# A nanobody against a GRAM domain protein from Kurthia

The target is a GRAM domain protein from the bacterium Kurthia, and the sequence used may represent a single domain of it.

Target sequence: MENTTSISTHLHAFLNKNERVQVQLVGNFAYVHAETKGTLFATNERICFYAHDDSAFLTFDYYEIDAVILHPDEVIFYNQGERHILSDIEQGNVEEFNQFVIDRMQIKS

The binder is a nanobody of 124 residues. Both chains are numbered sequentially, without an antibody numbering scheme.

Starting nanobody: QVQLQESGGGLVQAGGSLKLSCTASGLTLSNYNMGWFRQIARKKREFVASILAISGKTNYLDSVKGRFIISRDDAKNTLYLQMNSLKPEDTAVYYCAAIPYKNWFRDDEFWDYWGQGTQVTVSS

This is the structural model for those sequences.
């Protein structure tokens, strides 16, 4: 049986017309009262998280990000005073992701 | 202040169609992800369909995909659900719901505004 749905198809359903994913990571993202596996990605417009179980899609505008805390194995950022962590990263480059986000924060500030 | 009011429910035979409407006041639809949920007796409320505020893209419960069509009319501040090829298992109370545009959740507990519901009964 062929899988007719992919992660990129689900991501496309939530993205704006001219929004493009630039960097992404796969790992466990803490939100609400749980951690869930998904893709954290930075686009030309914002940071987004897509839960792989199709339970949630979250967005974080660059101008609302207060800080990025550098860590070799995790992505840690603050958005409007709340800390967000992507852990157990299976795919992607943490350093590249952090640098992209930091560069975008400077453009939006 | 915010009110969502559903209409268009009723009794219909299997294979029939109904069109539900949800008129909003106190909010502007284009700032919200809008959705339909349904509650079948003794079960938790389940996601049926949504339409995203900015992109207009739609999502559907697998069992209704191809039969139900969500749409909106921003000028009338009204959300619609066209339900075709109805089956007895579609019998439920249908609710209109809204959540601000930035986030979307499948779980009903995260949605901010709700209508009172409209009964849809599909007889065989």
């Amino acid at each position: 049986m062929e899988n007719t749905t992919s992660i990129s198809t689900h991501l496309h359903a939530f993205l704006n017309k001219n929004e493009r994913v630039q960097v992404q990571l796969v790992g466990n993202f803490a939100y609400v009262h749980a951690e869930t596996k998904g893709t954290l990605f930075a686009t030309n417009e914002r940071i987004c998280f897509y839960a792989h179980d199709d339970s949630a899609f979250l967005t974080f505008d660059y101008y609302e990000i207060d800080a990025v805390i550098l860590h070799p194995d995790e992505v840690i950022f603050y958005n409007q005073g709340e800390r967000h962590i992507l852990s157990d990263i299976e795919q992607g480059n943490v350093e590249e992701f952090n640098q992209f986000v930091i560069d975008r924060m400077q453009i939006k500030s | 202040q915010v009110q969502l009011q559903e209409s268009g429910g009723g009794l219909v035979q299997a294979g029939g169609s109904l069109k539900l409407s949800c008129t909003a006041s106190g909010l502007t639809l284009s700032n919200y992800n809008m959705g339909w949920f349904r509650q079948i007796a003794r079960k938790k409320r389940e996601f049926v369909a949504s339409i995203l505020a900015i992109s207009g893209k739609t999502n559907y419960l697998d069992s209704v995909k191809g039969r139900f069509i969500i749409s909106r009319d921003d000028a009338k501040n009204t959300l619609y659900l066209q339900m075709n090829s109805l089956k007895p298992e579609d019998t439920a109370v249908y609710y209109c719901a809204a959540i601000p545009y930035k986030n979307w959740f499948r779980d009903d507990e995260f949605w901010d505004y709700w209508g009172q519901g409209t009964q849809v009964t599909v007889s065989s």

The site includes a target strand running from Ala56 to Phe60, with Tyr31 on another strand. Around it lie the loop residues Asp54, Ser55 and Asp61, the helical Glu64, and a helix that carries His10, Ala13 and Phe14 and leads into Leu15 and Asn16. The nanobody approaches with its CDR2 and CDR3 loops.

All structures and outcomes here reflect how a computer model sees the interface, and none comes from an experiment. Each design is compared with the parent, the best design up to that point.

## CDR3 and CDR2 between strand and helix

The first design combines Asn103Met and Trp104Phe in CDR3. In the parent, Asn103 lies against target Leu58 and hydrogen-bonds to the backbone of target Thr59. Trp104 rests on target Phe14, Ser55 and Ala56, and pairs backbone to backbone with target Phe57. The modelled interaction gets much weaker, and the nanobody has no reliable position on the target. An amide and an indole are lost together, so this design cannot show which matters.

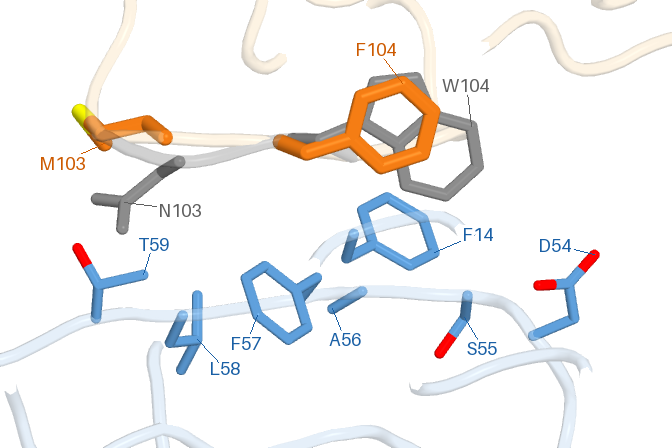
Asn103Met and Trp104Phe laid onto the parent's pose near target Phe14 and Asp54 to Thr59, with old side chains gray, new ones orange and target residues blue. The close-ups each come from a single predicted structure, whose polar contacts are dashed; the discussion ignores those that don't recur across predictions.

Trp104Phe is next paired with Leu52Gln, which replaces a CDR2 leucine that shares target Phe14 with the tryptophan. The calculation strongly disfavors the pair and settles on no clear complex. A polar amide may be a poor partner for a phenyl ring, but the shared Trp104Phe could be explanation enough.

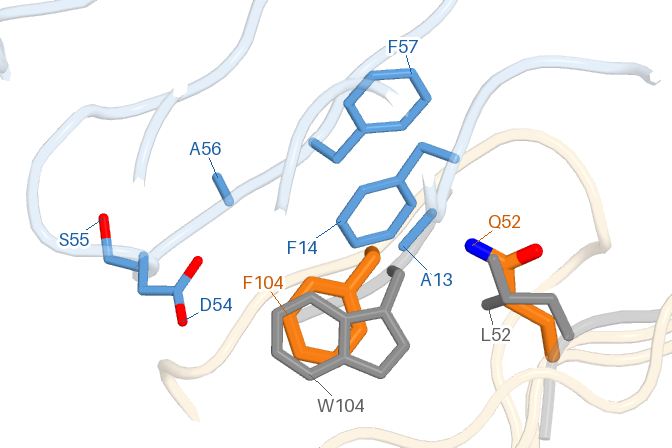
Leu52Gln and Trp104Phe beside target Ala13, Phe14 and Asp54 to Phe57.

Trp104Phe is then made alone, shrinking the ring that spans target Phe14, Ser55 and Ala56. This design is predicted to bind far more weakly, again with an uncertain placement. Phenylalanine can form the same backbone bonds, so the likely deficit is the indole's broad surface, which bridges helix and strand. Since this swap suffices for the loss, the preceding designs say little about Met103 or Gln52.

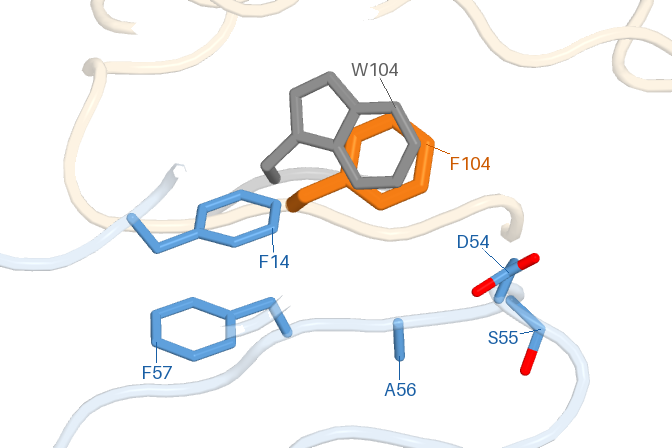
Trp104Phe with target Phe14 and Asp54 to Phe57.

## CDR1, the acidic patch and the helix face

Leu29Phe enlarges a CDR1 residue that makes no consistent contact with the target. The modelled interaction gets stronger, and this design becomes the parent. Phe29 also stays clear of the target. Elsewhere, binder Arg106 gains a hydrogen bond to the backbone of target Asp53, while binder Asn103 loses its bond to target Thr59. The ring may alter packing within the nanobody, but the contacts leave the gain unexplained.

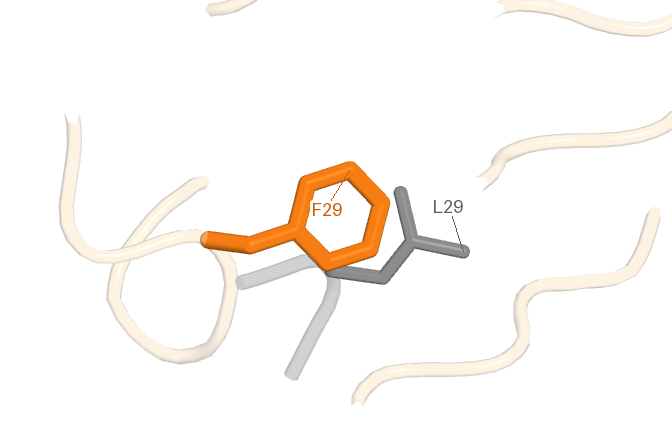
Leu29Phe, with no target residue near enough to be drawn.

Lys102Leu replaces a CDR3 lysine that forms salt bridges with target Asp61 and Glu64 and hydrogen-bonds through its backbone to target Thr59. Predicted binding falls sharply, and no dependable arrangement of the chains emerges. Leucine offers a greasy surface where the target presents carboxylates, so the missing positive charge is the probable cause.

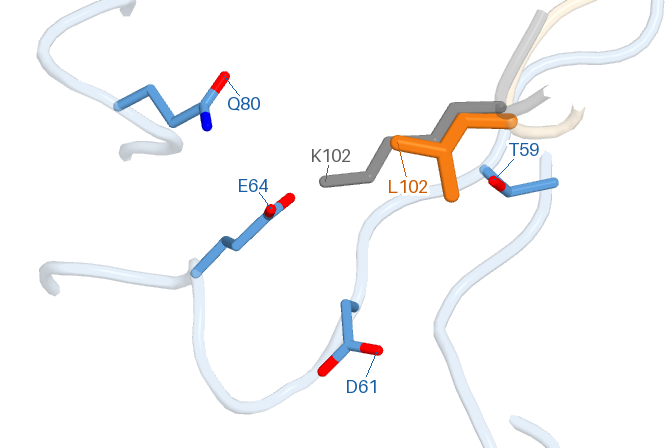
Lys102Leu near target Thr59, Asp61, Glu64 and Gln80.

In CDR2, Asn59Tyr puts a large ring in place of an amide that only grazes target Ala13 and Phe14. The swap is heavily disfavored by the calculation, which cannot place the nanobody with confidence. A light contact need not mean spare room, and tyrosine may crowd the target helix.

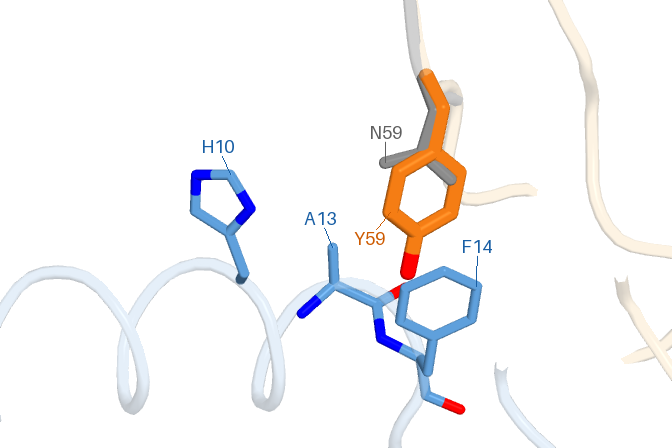
Asn59Tyr laid onto the parent's pose beside target His10, Ala13 and Phe14.

## CDR3 along the target strand

Phe105Met changes the binder ring that sits on target Tyr31, Ala56 and Leu58. The modelled interaction gets far weaker, and the docking becomes uncertain. Methionine is similarly hydrophobic, but its flexible chain probably cannot reproduce a flat, rigid face against this patch.

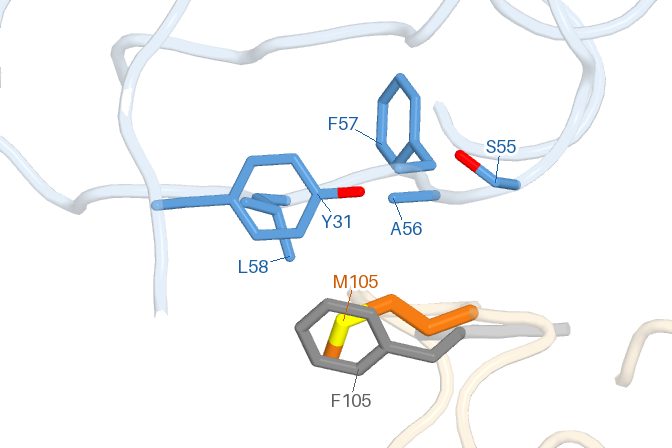
Phe105Met with target Tyr31 and Ser55 to Leu58.

Another design joins Trp104Ile to Glu109Gly. The tryptophan covers target Phe14, Ser55 and Ala56, whereas binder Glu109 has no lasting target contact. Together the swaps are predicted to weaken binding greatly, leaving no well-defined complex. Isoleucine offers even less surface than phenylalanine, which fits a need for the indole, though the glycine could also loosen the loop.

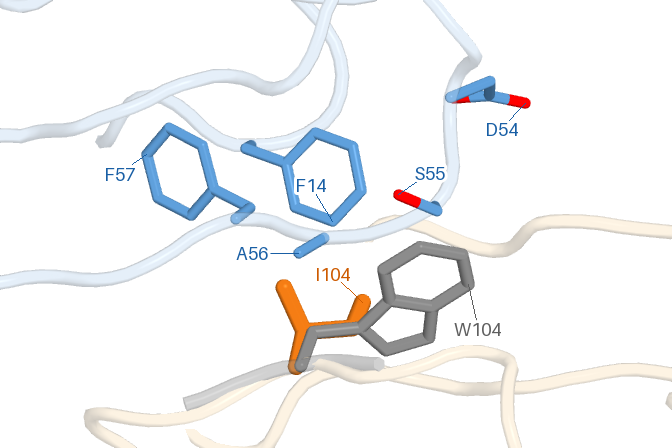
Trp104Ile laid onto the parent's pose near target Phe14 and Asp54 to Phe57.

Lys102Arg keeps the positive charge facing target Asp61 and Glu64, and comes with Trp104Phe at the contact with target Phe14. The calculation disfavors this design by a wide margin and finds no trustworthy binding mode. Trp104Phe had that effect alone, so whether arginine can serve at 102 remains open.

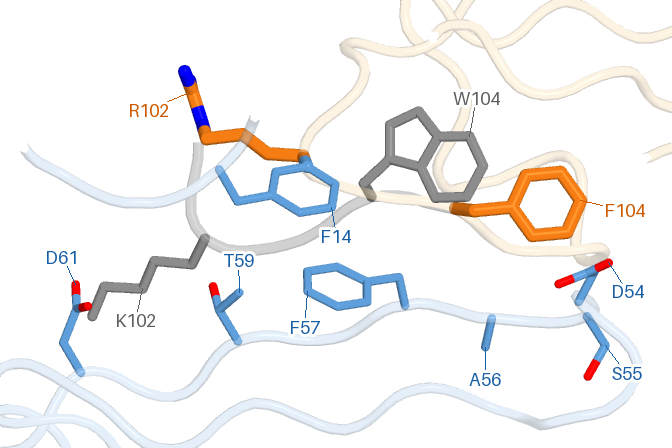
Lys102Arg and Trp104Phe with target Phe14, Asp54 to Phe57, Thr59 and Asp61.

Asn103Ser and Phe110Asp are made together. In the parent, Asn103 leans on target Leu58 and Phe110 on target Val32. The modelled interaction gets much weaker, and the nanobody's position is unresolved. Serine offers less surface and aspartate puts a charge at a hydrophobic contact, so either could contribute.

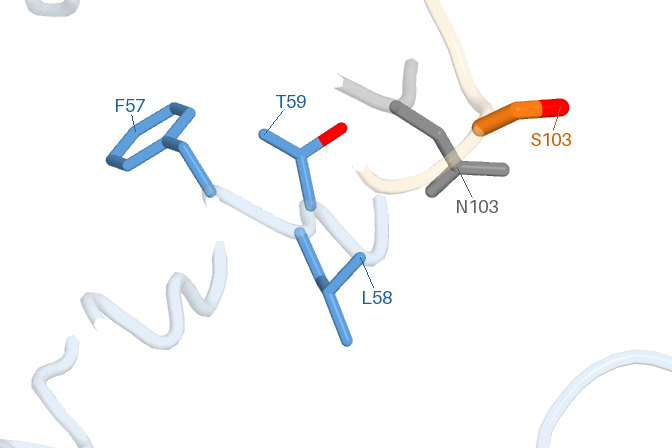
Asn103Ser laid onto the parent's pose beside target Phe57, Leu58 and Thr59.

Arg106His alters the binder residue that hydrogen-bonds to the backbone of target Asp53 and Asp54, rests on target Ser55 and pairs with its backbone. Much weaker binding is predicted, without a convincing placement. Histidine is shorter, stiffer and mostly uncharged, and probably cannot follow this acidic loop as arginine does.

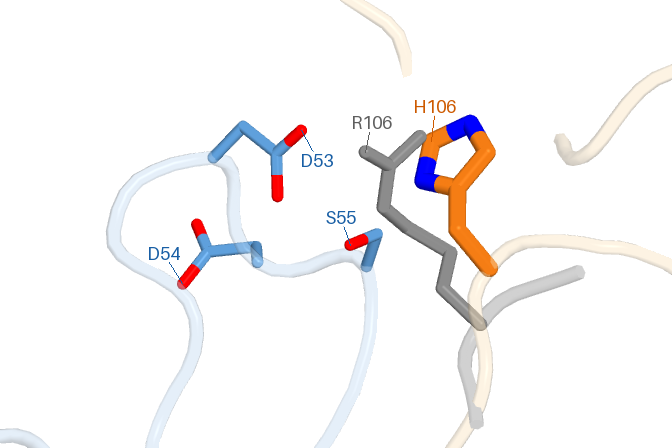
Arg106His next to target Asp53, Asp54 and Ser55.

## The flanks of the CDR3 contact and the Tyr31 patch

Phe110Val trims the binder side chain that touches target Val32. It is strongly disfavored by the calculation, and the complex is no longer well defined. Valine is still hydrophobic, so size or shape seems to matter, as it may have with aspartate. The ring could support the fold of CDR3 as well as touch the target.

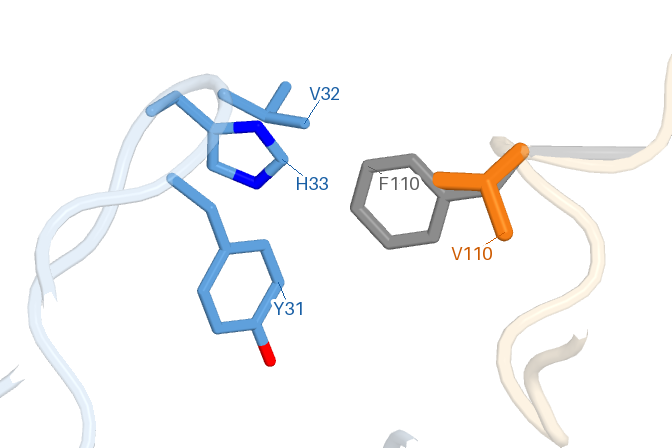
Phe110Val laid onto the parent's pose near target Tyr31, Val32 and His33.

Tyr101Ile replaces a CDR3 tyrosine that just brushes target Asp61. The modelled interaction weakens severely, with no settled position for the nanobody. So faint a contact does not account for a loss of this size.

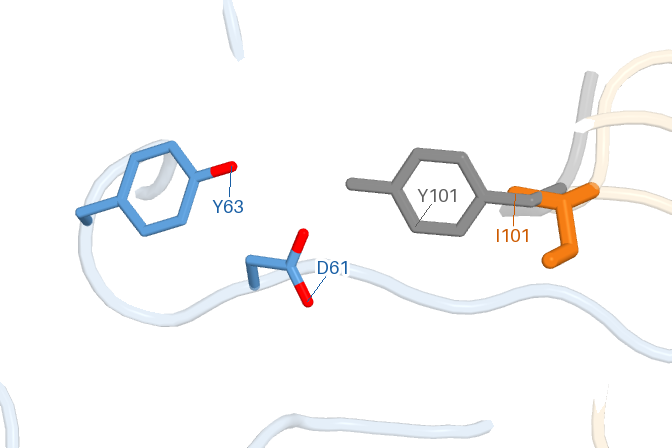
Tyr101Ile near target Asp61 and Tyr63.

Tyr101Val puts a smaller side chain at the same marginal contact with target Asp61. It too is predicted to bind far more weakly and yields no reliable complex. Both replacements lack the ring and branch close to the backbone, so either feature might disturb the loop leading into binder Lys102.

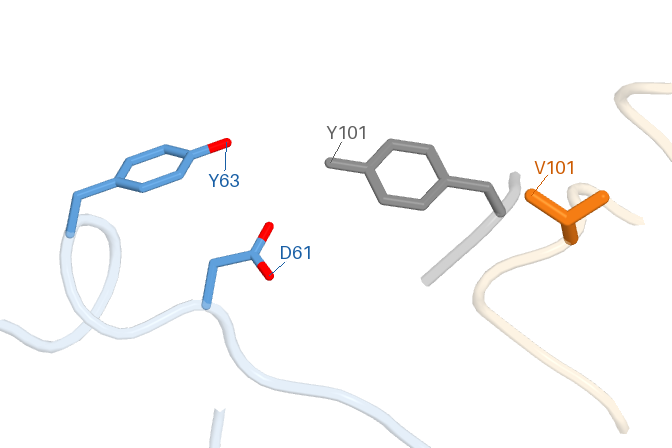
Tyr101Val near target Asp61 and Tyr63.

Ser55Lys in the binder's CDR2 is combined with Phe105Gly. The serine makes glancing contact with target Asn16, and the phenylalanine covers target Tyr31, Ala56 and Leu58. The calculation heavily disfavors the combination and leaves the docking in doubt. Removing the whole ring is the likelier cause, given the methionine result, but the lysine's effect is not isolated.

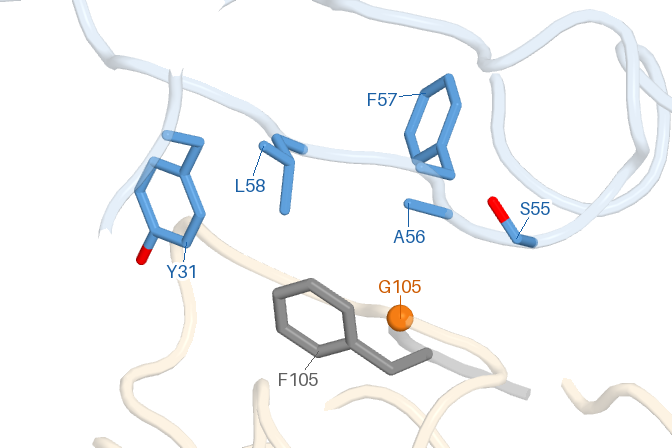
Phe105Gly with target Tyr31 and Ser55 to Leu58.

Phe105Ile presents a branched hydrocarbon to that same patch of target Tyr31, Ala56 and Leu58. Once more the modelled interaction gets much weaker and no firm placement is found. Taken with methionine and glycine, this suggests that the patch needs the size and flatness of an aromatic ring.

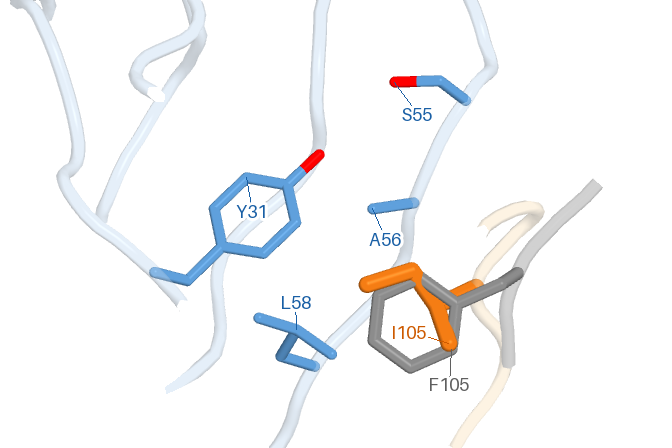
Phe105Ile with target Tyr31, Ser55, Ala56 and Leu58.

## The CDR2 rim and the shoulders of CDR3

Ile54His and Lys57Gly both alter CDR2. Binder Ile54 skims target Asn16, while binder Lys57 lies on target Ala13 and hydrogen-bonds to the backbone of target His12 and Leu15. The design is predicted to bind more tightly and becomes the parent, retaining Phe29. His54 still only skims Asn16, and Gly57 keeps just a faint contact with Ala13. In CDR3, Asn103 regains its bond to the backbone of target Thr59, and Arg106 loses its bond to target Asp53. The lysine's hydrogen bonds thus appear dispensable here. CDR2 may settle more easily against the helix, but neither swap can be credited alone.

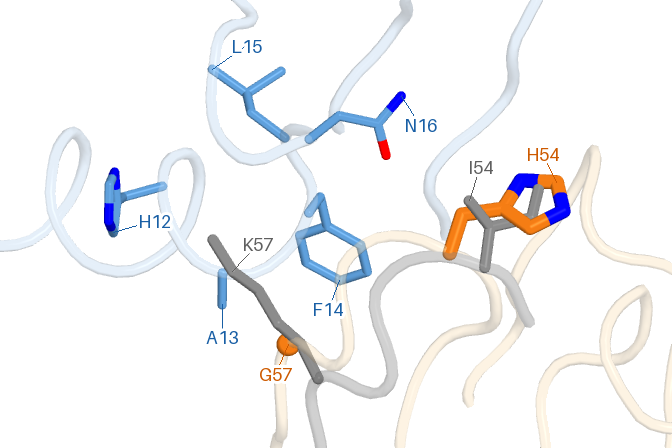
Ile54His and Lys57Gly beside target His12 to Asn16.

Asn59Gly is paired with Arg106Gln. In this parent, binder Asn59 rests on target Phe14, and Arg106 bonds to the backbone of target Asp54 while lying along target Ser55. The modelled interaction gets weaker, though the complex remains defined. Gly59 gives up the Phe14 contact and only grazes target His10. Gln106 keeps the packing and backbone pairing with Ser55 but loses the bond to Asp54. Either loss could explain the decline. Glutamine's flexible chain may follow the target loop better than histidine did, although the parents differ.

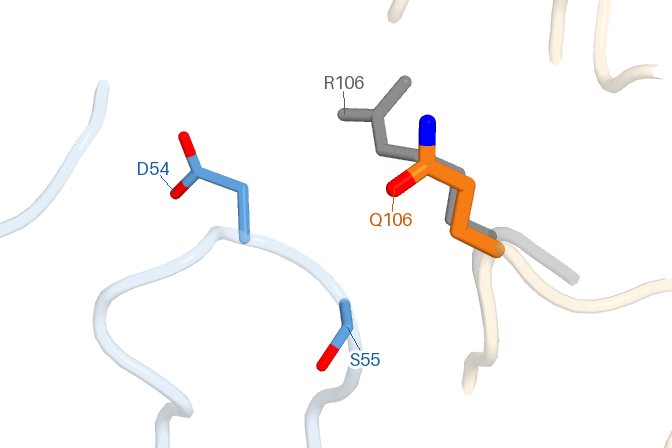
Arg106Gln next to target Asp54 and Ser55.

Ile99Leu changes a residue near the start of CDR3 that has no persistent target contact. The swap is favored by the calculation and is carried forward. Leu99 makes no steady contact either, so the interface offers no direct explanation. Moving the branch away from the backbone may suit the loop's conformation.

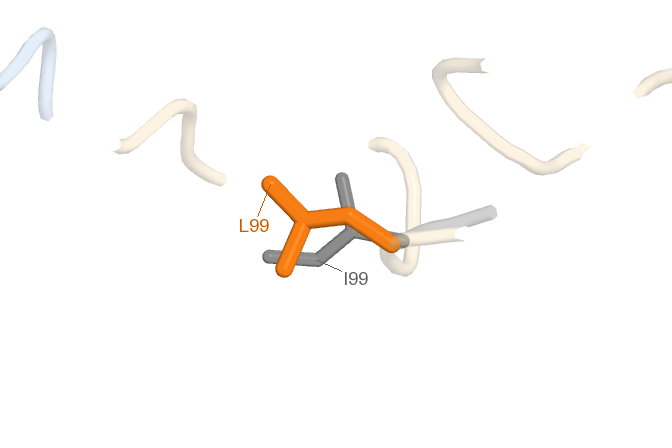
Ile99Leu, with no target residue close enough to be drawn.

## What the target wants from a binder

The best design overall carries Leu29Phe, Ile54His, Lys57Gly and Ile99Leu. It is predicted to bind far more tightly than the starting nanobody, with a confidently modelled interface.

Final nanobody: QVQLQESGGGLVQAGGSLKLSCTASGLTFSNYNMGWFRQIARKKREFVASILAHSGGTNYLDSVKGRFIISRDDAKNTLYLQMNSLKPEDTAVYYCAALPYKNWFRDDEFWDYWGQGTQVTVSS

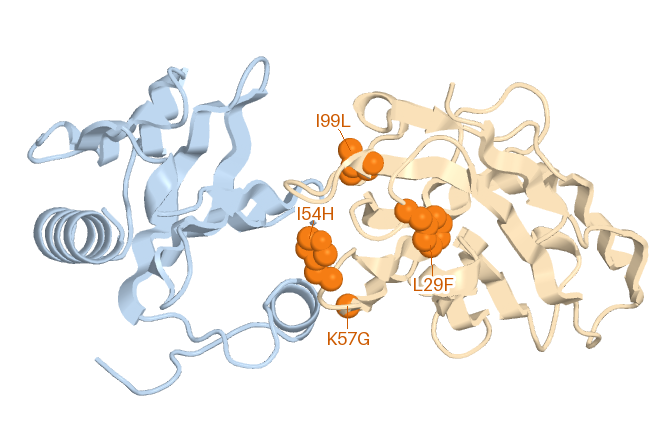
The whole final complex, with the target pale blue, the binder pale orange and the side chains that differ from the start as orange spheres.

The predictions favor a CDR3 whose residues 102 to 106 run along the target strand, pairing with its backbone. On the binder, they favor lysine at 102 facing target Asp61 and Glu64, tryptophan at 104 reaching target Phe14, and phenylalanine at 105 over target Tyr31, Ala56 and Leu58. At 106 they favor arginine, a long hydrogen-bond donor, beside target Asp54 and Ser55. Binder Asn103 meets target Leu58 and Thr59, and binder Leu52 and Asn59 lie on target Phe14, although Asn103 and Leu52 were never changed alone.

The calculation disfavors a smaller side chain at binder position 104, a nonaromatic one at 105, leucine at 102, histidine at 106 and a bulky ring at 59. It also favors keeping the rings of Tyr101 and Phe110, even though neither is among the main contacts of the final interface. The predicted gains come from the periphery: Phe29 and Leu99 away from the target, and His54 together with Gly57 at the rim, all around an unchanged CDR3 core.